# Editing a nanobody against a PqqD family protein

The target was a PqqD family protein from Polynucleobacter.

Target sequence: MSNYYEINSPHVISESLGGETVIINLQTGTYHNLNGNSSRVWQALTRPVDLDTLVDAVRCAPPVQERPDLQRALAFFLESLLAQELVRIAIKPEQVESLDVIDLSSLELICESYTDMQDLLGLDPIHEVDPQAGWPNKIQTPPA

Starting nanobody: EVQLVESGGGLVQPGGSLTLSCAASGFTFRPAVMAWYRQAPGKKRELVAGIFDSGIPTYMDSVKGRFTISRDNAKNSVYLQMNSLRAEDTAVYYCAAFVIAGKRLYRYWGQGTLVTVSS

Computed backbone of the complex, before any changes:
Amino acid sequence: MSNYYEINSPHVISESLGGETVIINLQTGTYHNLNGNSSRVWQALTRPVDLDTLVDAVRCAPPVQERPDLQRALAFFLESLLAQELVRIAIKPEQVESLDVIDLSSLELICESYTDMQDLLGLDPIHEVDPQAGWPNKIQTPPA
Amino acid sequence: EVQLVESGGGLVQPGGSLTLSCAASGFTFRPAVMAWYRQAPGKKRELVAGIFDSGIPTYMDSVKGRFTISRDNAKNSVYLQMNSLRAEDTAVYYCAAFVIAGKRLYRYWGQGTLVTVSS
């Protein structure tokens, strides 16, 4: 019996900018950054999907990837998202829908994660914001 | 010093409406993710709604369609419009801010504002 995965809404909020995705888990108090390839896989998880459906939807740039290698990369990525509570196991949908093609430049699926340590540091409210350490690896678009 | 000050709570009849406000200071507001949580007597604090700096929101299923979160970055404020209120919405409502600094996520809480839905 295969697992179905979906984004752990409403506890997880995310936003795509510049081809990457920033994720905050409002339940665990953690944040994450997905590279471009991971961001494209993430978008497919807005509804329940299993590993085989993901593997069928992915097209990877040359050199050609063997199906077992693609399956292992996606499975590892899904399990890492599950372990961080970014996705959850979903009920199998009544009708399994095909996905739009997911174009990847490589099988490098990266999720950088940053944990909240405030529960261990007590309730002291004073923290300084470092402008260079704001959103990781992001430059805001010019204001409107 | 980070401060989140909620206002707008009160007593309202079932089916009524309230608008909660949260005024923020002591941190750079725009990049923060803002959220509303609530806690009913004897229960755990639960997420109600959250909003990214872009204005993209998320909602718990129990409030979707009835509550609207919004933010005004120029006024460092976040709002919760609550319509079609029910007795089960009775709770203390807390504003929260999620701020990133030094590769850490910091979560700040307001003092809370009481909403009572009763005849």
């Amino acid at each position: 019996m295969s697992n179905y995965y979906e984004i752990n809404s409403p506890h997880v909020i995310s936003e795509s900018l510049g081809g990457e995705t920033v994720i905050i888990n409002l339940q665990t108090g953690t944040y994450h950054n997905l590279n471009g390839n991971s961001s494209r896989v993430w978008q497919a998880l807005t509804r329940p999907v299993d590993l085989d459906t993901l593997v069928d939807a992915v097209r990877c740039a040359p050199p050609v990837q063997e199906r077992p290698d693609l399956q292992r990369a996606l499975a590892f990525f899904l399990e890492s998202l599950l372990a961080q509570e970014l996705v959850r196991i979903a009920i199998k949908p009544e009708q399994v829908e095909s996905l739009d093609v997911i174009d990847l430049s490589s099988l490098e699926l990266i999720c950088e994660s940053y944990t909240d340590m405030q529960d261990l540091l007590g309730l002291d409210p004073i923290h300084e914001v470092d402008p260079q350490a704001g959103w990781p690896n992001k430059i805001q678009t010019p204001p409107a | 010093e980070v401060q989140l000050v909620e206002s707008g709570g009160g007593l309202v009849q079932p089916g009524g409406s309230l608008t909660l406000s949260c005024a923020a200071s002591g941190f750079t507001f725009r990049p923060a993710v803002m959220a509303w949580y609530r806690q009913a007597p004897g229960k755990k604090r639960e997420l109600v709604a959250g909003i990214f700096d872009s204005g993209i929101p998320t909602y718990m299923d129990s409030v979707k369609g009835r509550f609207t979160i919004s933010r005004d970055n120029a006024k460092n404020s976040v709002y919760l419009q609550m319509n079609s209120l029910r007795a089960e919405d009775t709770a203390v409502y807390y504003c929260a801010a999620f701020v990133i600094a030094g590769k850490r996520l910091y979560r700040y809480w307001g003092q809370g504002t009481l909403v009572t839905v009763s005849s």

Nothing was measured in a lab: the structures were predicted, and each effect was judged by a computed score for the interface.

## The binding loops

The first mutant carried G50V in the binder's CDR2, counting sequentially along the chain, and it was inferior to the start by the score. Neither version could be placed reliably on the target, so contacts offered no explanation.

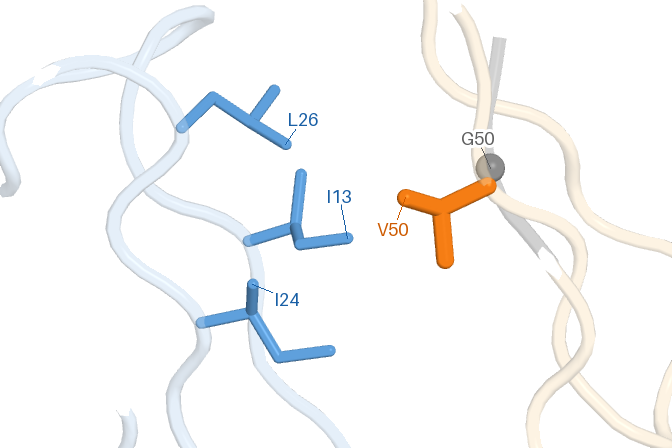
G50V is shown near target I13, I24 and L26, with the old residue in gray, the new one in orange and the target's residues in blue. Dashes in these pictures mark polar contacts in a single prediction; only those that persist from model to model count as bonds in the text.

G50M put methionine at the same site, and predicted binding was weaker. The binding mode remained uncertain, but losses with both a branched and a flexible side chain hinted that this position had little room.

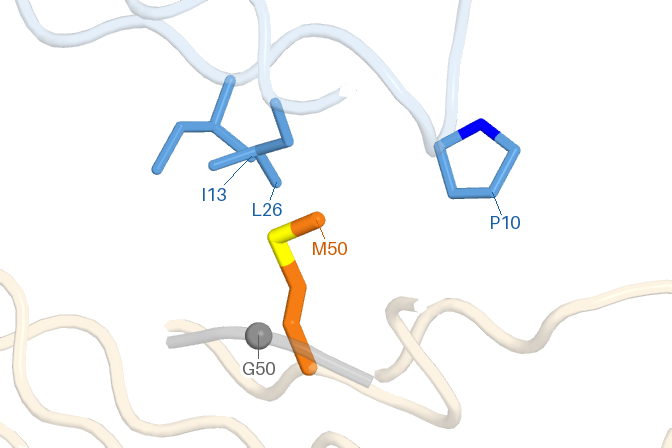
G50M is shown with target P10, I13 and L26.

Over in CDR3, L105P left predicted binding about the same. Proline restricts a loop's backbone, yet the nanobody still had no settled position on the target.

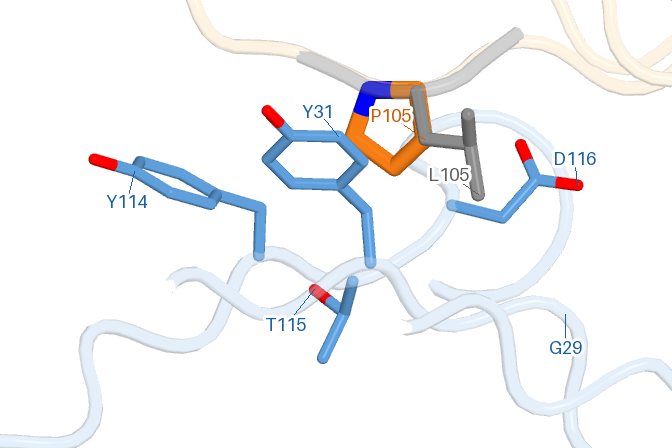
L105P is shown near target G29, Y31 and T115, with the old binder laid onto the new pose.

Back in CDR2, F52Y was inferior by the score. The edit added only a hydroxyl to the ring, and without a trustworthy complex the cost could not be traced.

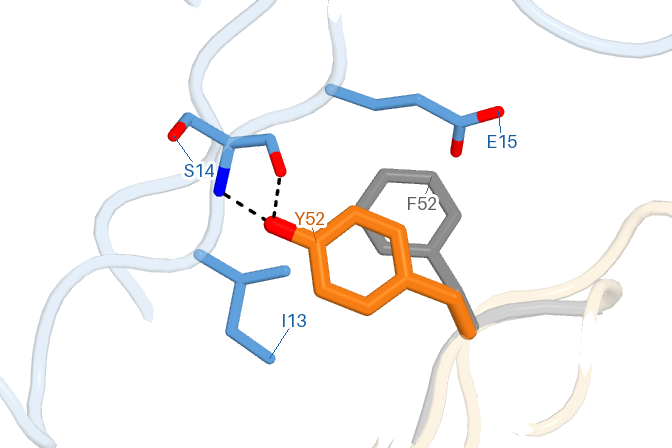
F52Y appears beside target I13, S14 and E15, with the old binder laid onto the new pose.

Further along that loop, T58I gave weaker predicted binding. Isoleucine lacks threonine's ability to form side-chain hydrogen bonds, though the placement was too doubtful to show whether that mattered.

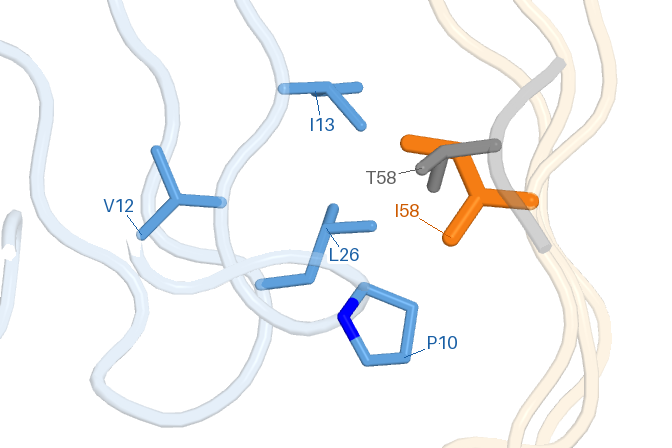
T58I is shown with target P10, V12, I13 and L26.

The next mutant, V33M in CDR1, was inferior by the score. A compact hydrophobic side chain had become a longer one, again with no dependable contacts to interpret. The starting design remained the parent sequence, the best so far and the base for each new edit.

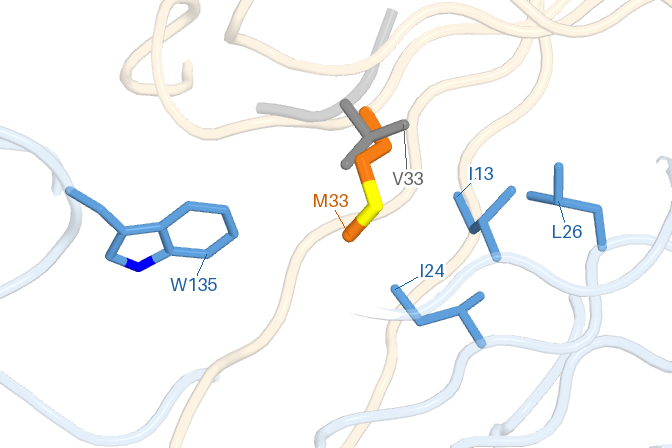
V33M is shown with target I13, I24, L26 and W135.

## CDR3 at position 105

With L105N, predicted binding was stronger, and this mutant became the parent sequence. Now a well-defined complex emerged. Binder N105 hydrogen-bonded to the backbone of target G29 and rested against target Y31, while its own backbone paired with that of target T115. Asparagine's amide can donate a hydrogen bond, which neither the leucine nor the proline side chain can do, and that plausibly helped to anchor the loop.

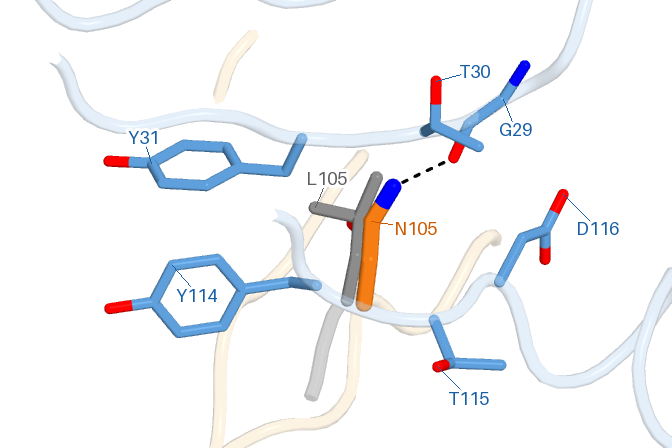
L105N is shown among target G29, Y31, Y114 and T115, with the old binder laid onto the new pose.

## The end of CDR2

Y59R was inferior to the new parent sequence by the score. The binder's tyrosine had only grazed target P10, yet with arginine the whole placement became uncertain. So slight a contact hardly explained the loss, and perhaps the ring had been supporting the nanobody's own structure.

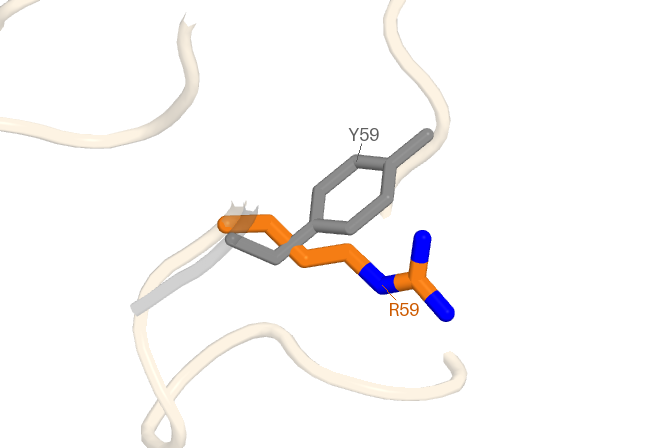
The Y59R mutant is laid onto the earlier design's pose, with no target residue close enough to draw.

Two residues earlier, P57T made predicted binding far stronger and joined L105N in the parent sequence. Threonine, like proline before it, merely brushed target I13. The gains came elsewhere: binder I56 now lay against target I13, and binder R107 against target Q118. Removing proline may have freed the CDR2 backbone to fit the target's strand more closely.

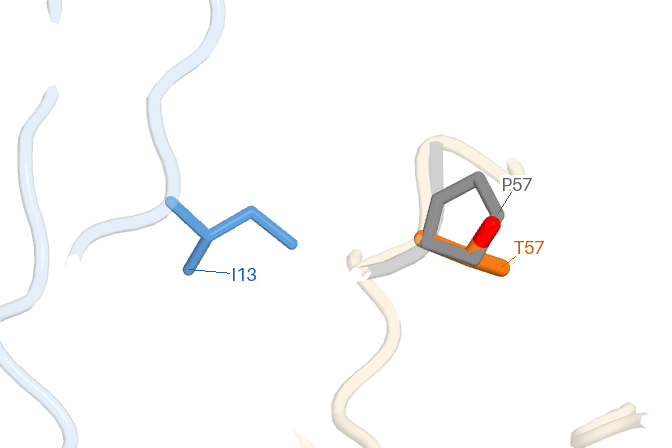
P57T is shown beside target I13.

## Between CDR2 and CDR3

G102D, in CDR3, made no appreciable difference to the score and was not kept. Glycine had lightly touched target Y114, whereas aspartate found no lasting partner. The binder shifted, its K103 losing a salt bridge to target E112 and its R107 losing a hydrogen bond and packing with target Q118. Those contacts were apparently dispensable.

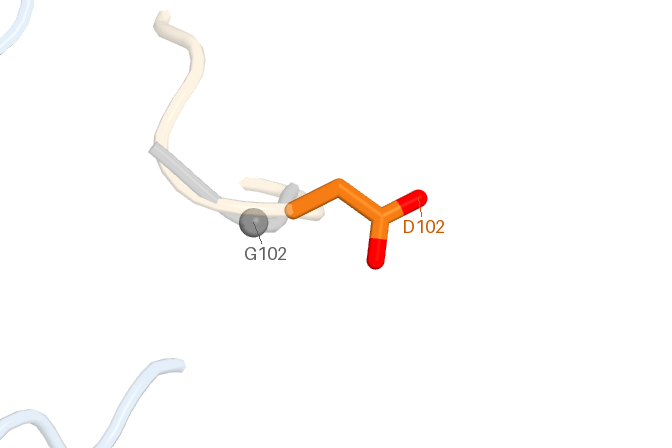
G102D is shown with the old binder laid onto the new pose and no target residue close enough to draw.

I56F, in CDR2, was far inferior by the score. Isoleucine had nestled against target I13 and E15, and with phenylalanine no reliable arrangement remained. The larger, rigid ring probably could not fit where the branched side chain had met the strand.

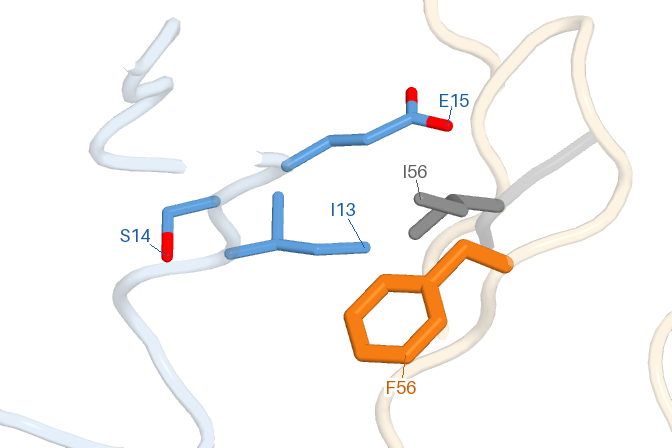
I56F is shown with target I13, S14 and E15.

G50V then came up again, this time on the parent sequence carrying P57T+L105N, and predicted binding was far weaker. Glycine had sat just within reach of target I13 and L26, while valine left the complex ill-defined. Together with the earlier valine and methionine mutants, this suggested that a side chain here caused crowding, even next to hydrophobic target residues.

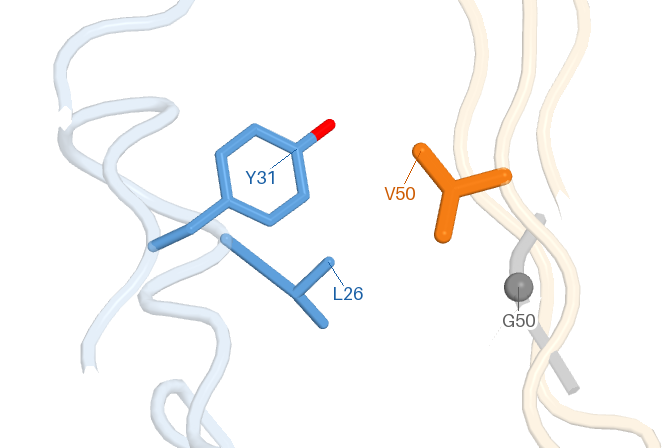
G50V is shown with target L26 and Y31.

Returning to CDR3, G102N was about level with the parent sequence by the score and was set aside. Asparagine gave up glycine's faint contact with target Y114 and formed no steady replacement. As the pose moved, binder F52 left target I24, binder K103 lost its salt bridge to target E112, and binder N105 lost its backbone pairing with target T115. Charged or neutral, the side chains tried at position 102 seemed to contribute little.

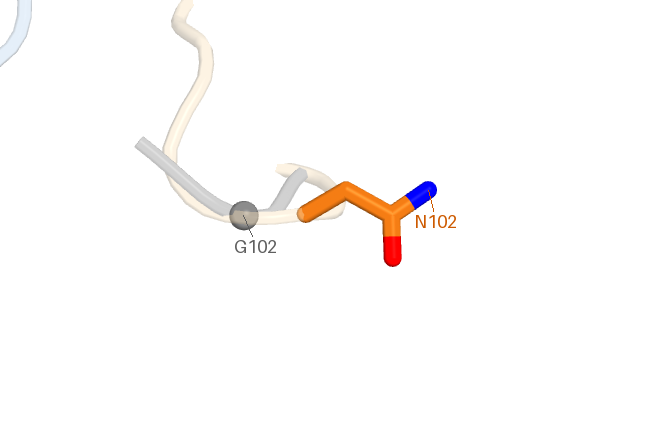
G102N appears with the old binder laid onto the new pose and no target residue within drawing range.

In CDR2, T57W left predicted binding essentially unchanged, so threonine stayed. Even tryptophan only skimmed target I13. The binder moved, gaining a backbone hydrogen bond between its K103 and target T115 while its F52 lost contact with target I24. That two such different residues did equally well supported the idea that the earlier gain came from removing proline.

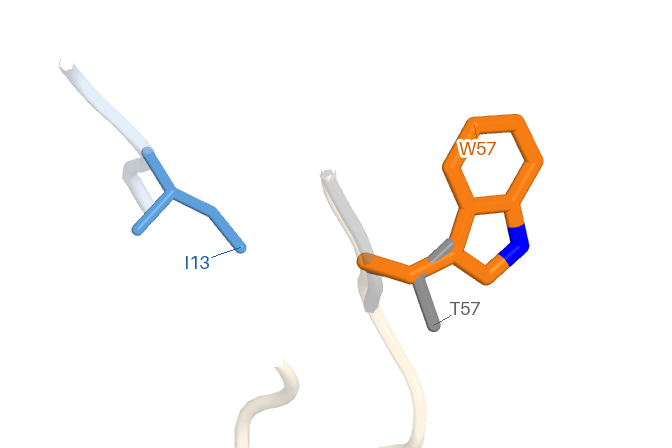
T57W is shown beside target I13.

## Around target Y31

I100Q, in CDR3, scored about the same as the parent sequence and was not carried forward. Isoleucine had leaned on target Y31 and Y114, and glutamine kept only the former. Binder T58 also lost its packing with target P10, and binder R107 let go of target Q118. Glutamine's methylene groups may have covered the tyrosine ring well enough, though the contacts did not explain why the losses cost so little.

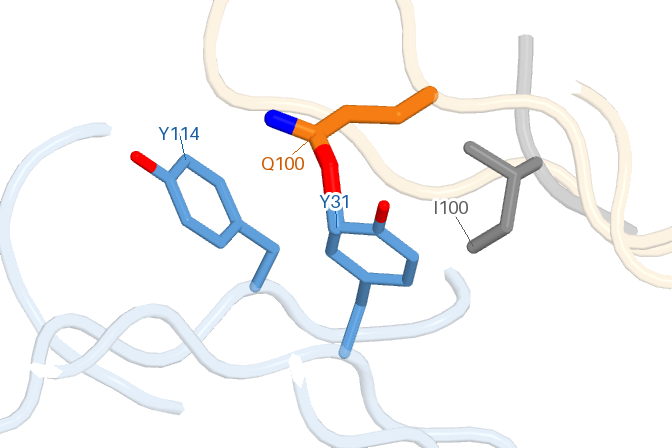
I100Q is shown with target Y31 and Y114.

A32L, in CDR1, was far superior by the score and was kept. Alanine had made no consistent contact, but leucine reached target I24 and Y31, probably burying a hydrophobic patch on the target's strands. The pose shifted too. Binder V33 met target I13, and binder N105 gained a hydrogen bond to the backbone of target Y114.

There were apparent costs. Binder D53 came close to the like-charged target E15, and binder F52 left target I24. Binder N105 lost its backbone pairing with target T115, and binder R107 its hydrogen bond to target Q118. The new fit seemed to outweigh them all.

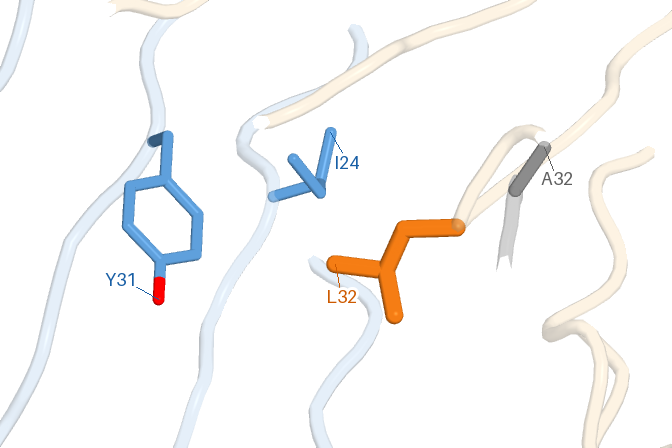
A32L is shown with target I24 and Y31.

## The whole interface

The best design overall was A32L+P57T+L105N, with a confidently modelled interface and far stronger predicted binding than the start.

Final sequence: EVQLVESGGGLVQPGGSLTLSCAASGFTFRPLVMAWYRQAPGKKRELVAGIFDSGITTYMDSVKGRFTISRDNAKNSVYLQMNSLRAEDTAVYYCAAFVIAGKRNYRYWGQGTLVTVSS

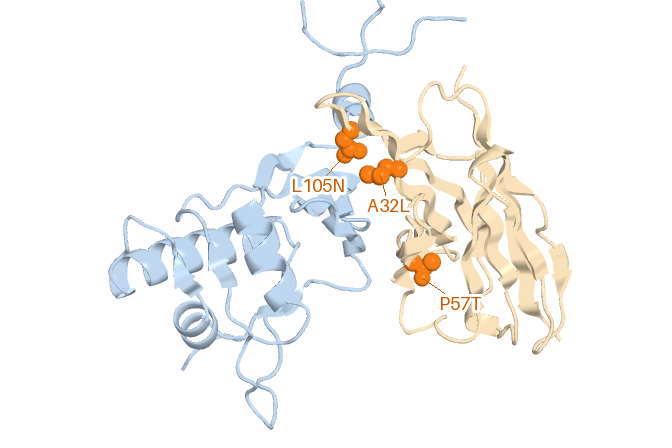
The final complex is shown with the target in pale blue, the binder in pale orange and the side chains of A32L+P57T+L105N as orange spheres.

So what did this target want? The predictions favored hydrophobic cover for target I13, I24, L26 and Y31. On the binder, that meant a side chain with leucine's reach at position 32, alongside V33, F52, I56, F98 and I100, with framework Y37 and L47 against target L26. Nearby, binder M60 lay against target P10 and H11.

They also favored polar groups that could meet the target's backbone, most clearly asparagine at binder position 105. In the final complex it hydrogen-bonded to the backbones of target G29 and Y114, and its main chain paired with that of target M117. Binder T58 and Y37 bonded to the backbones of target P10 and L26, respectively. Binder S54 hydrogen-bonded to target E15 and binder R107 formed a salt bridge with target D116, although no edit tested positions 37, 54 or 107.

On the binder, the predictions argued against proline at 57, added bulk at G50 and phenylalanine at 56. V33M, F52Y and T58I were also disfavored, though tried only on the starting design, and Y59R unsettled the complex. Polar replacements at 100 and 102 were tolerated without gain. The favored binder kept glycine at 50, aliphatic side chains at 32 and 56, a residue other than proline at 57 and a small amide at 105.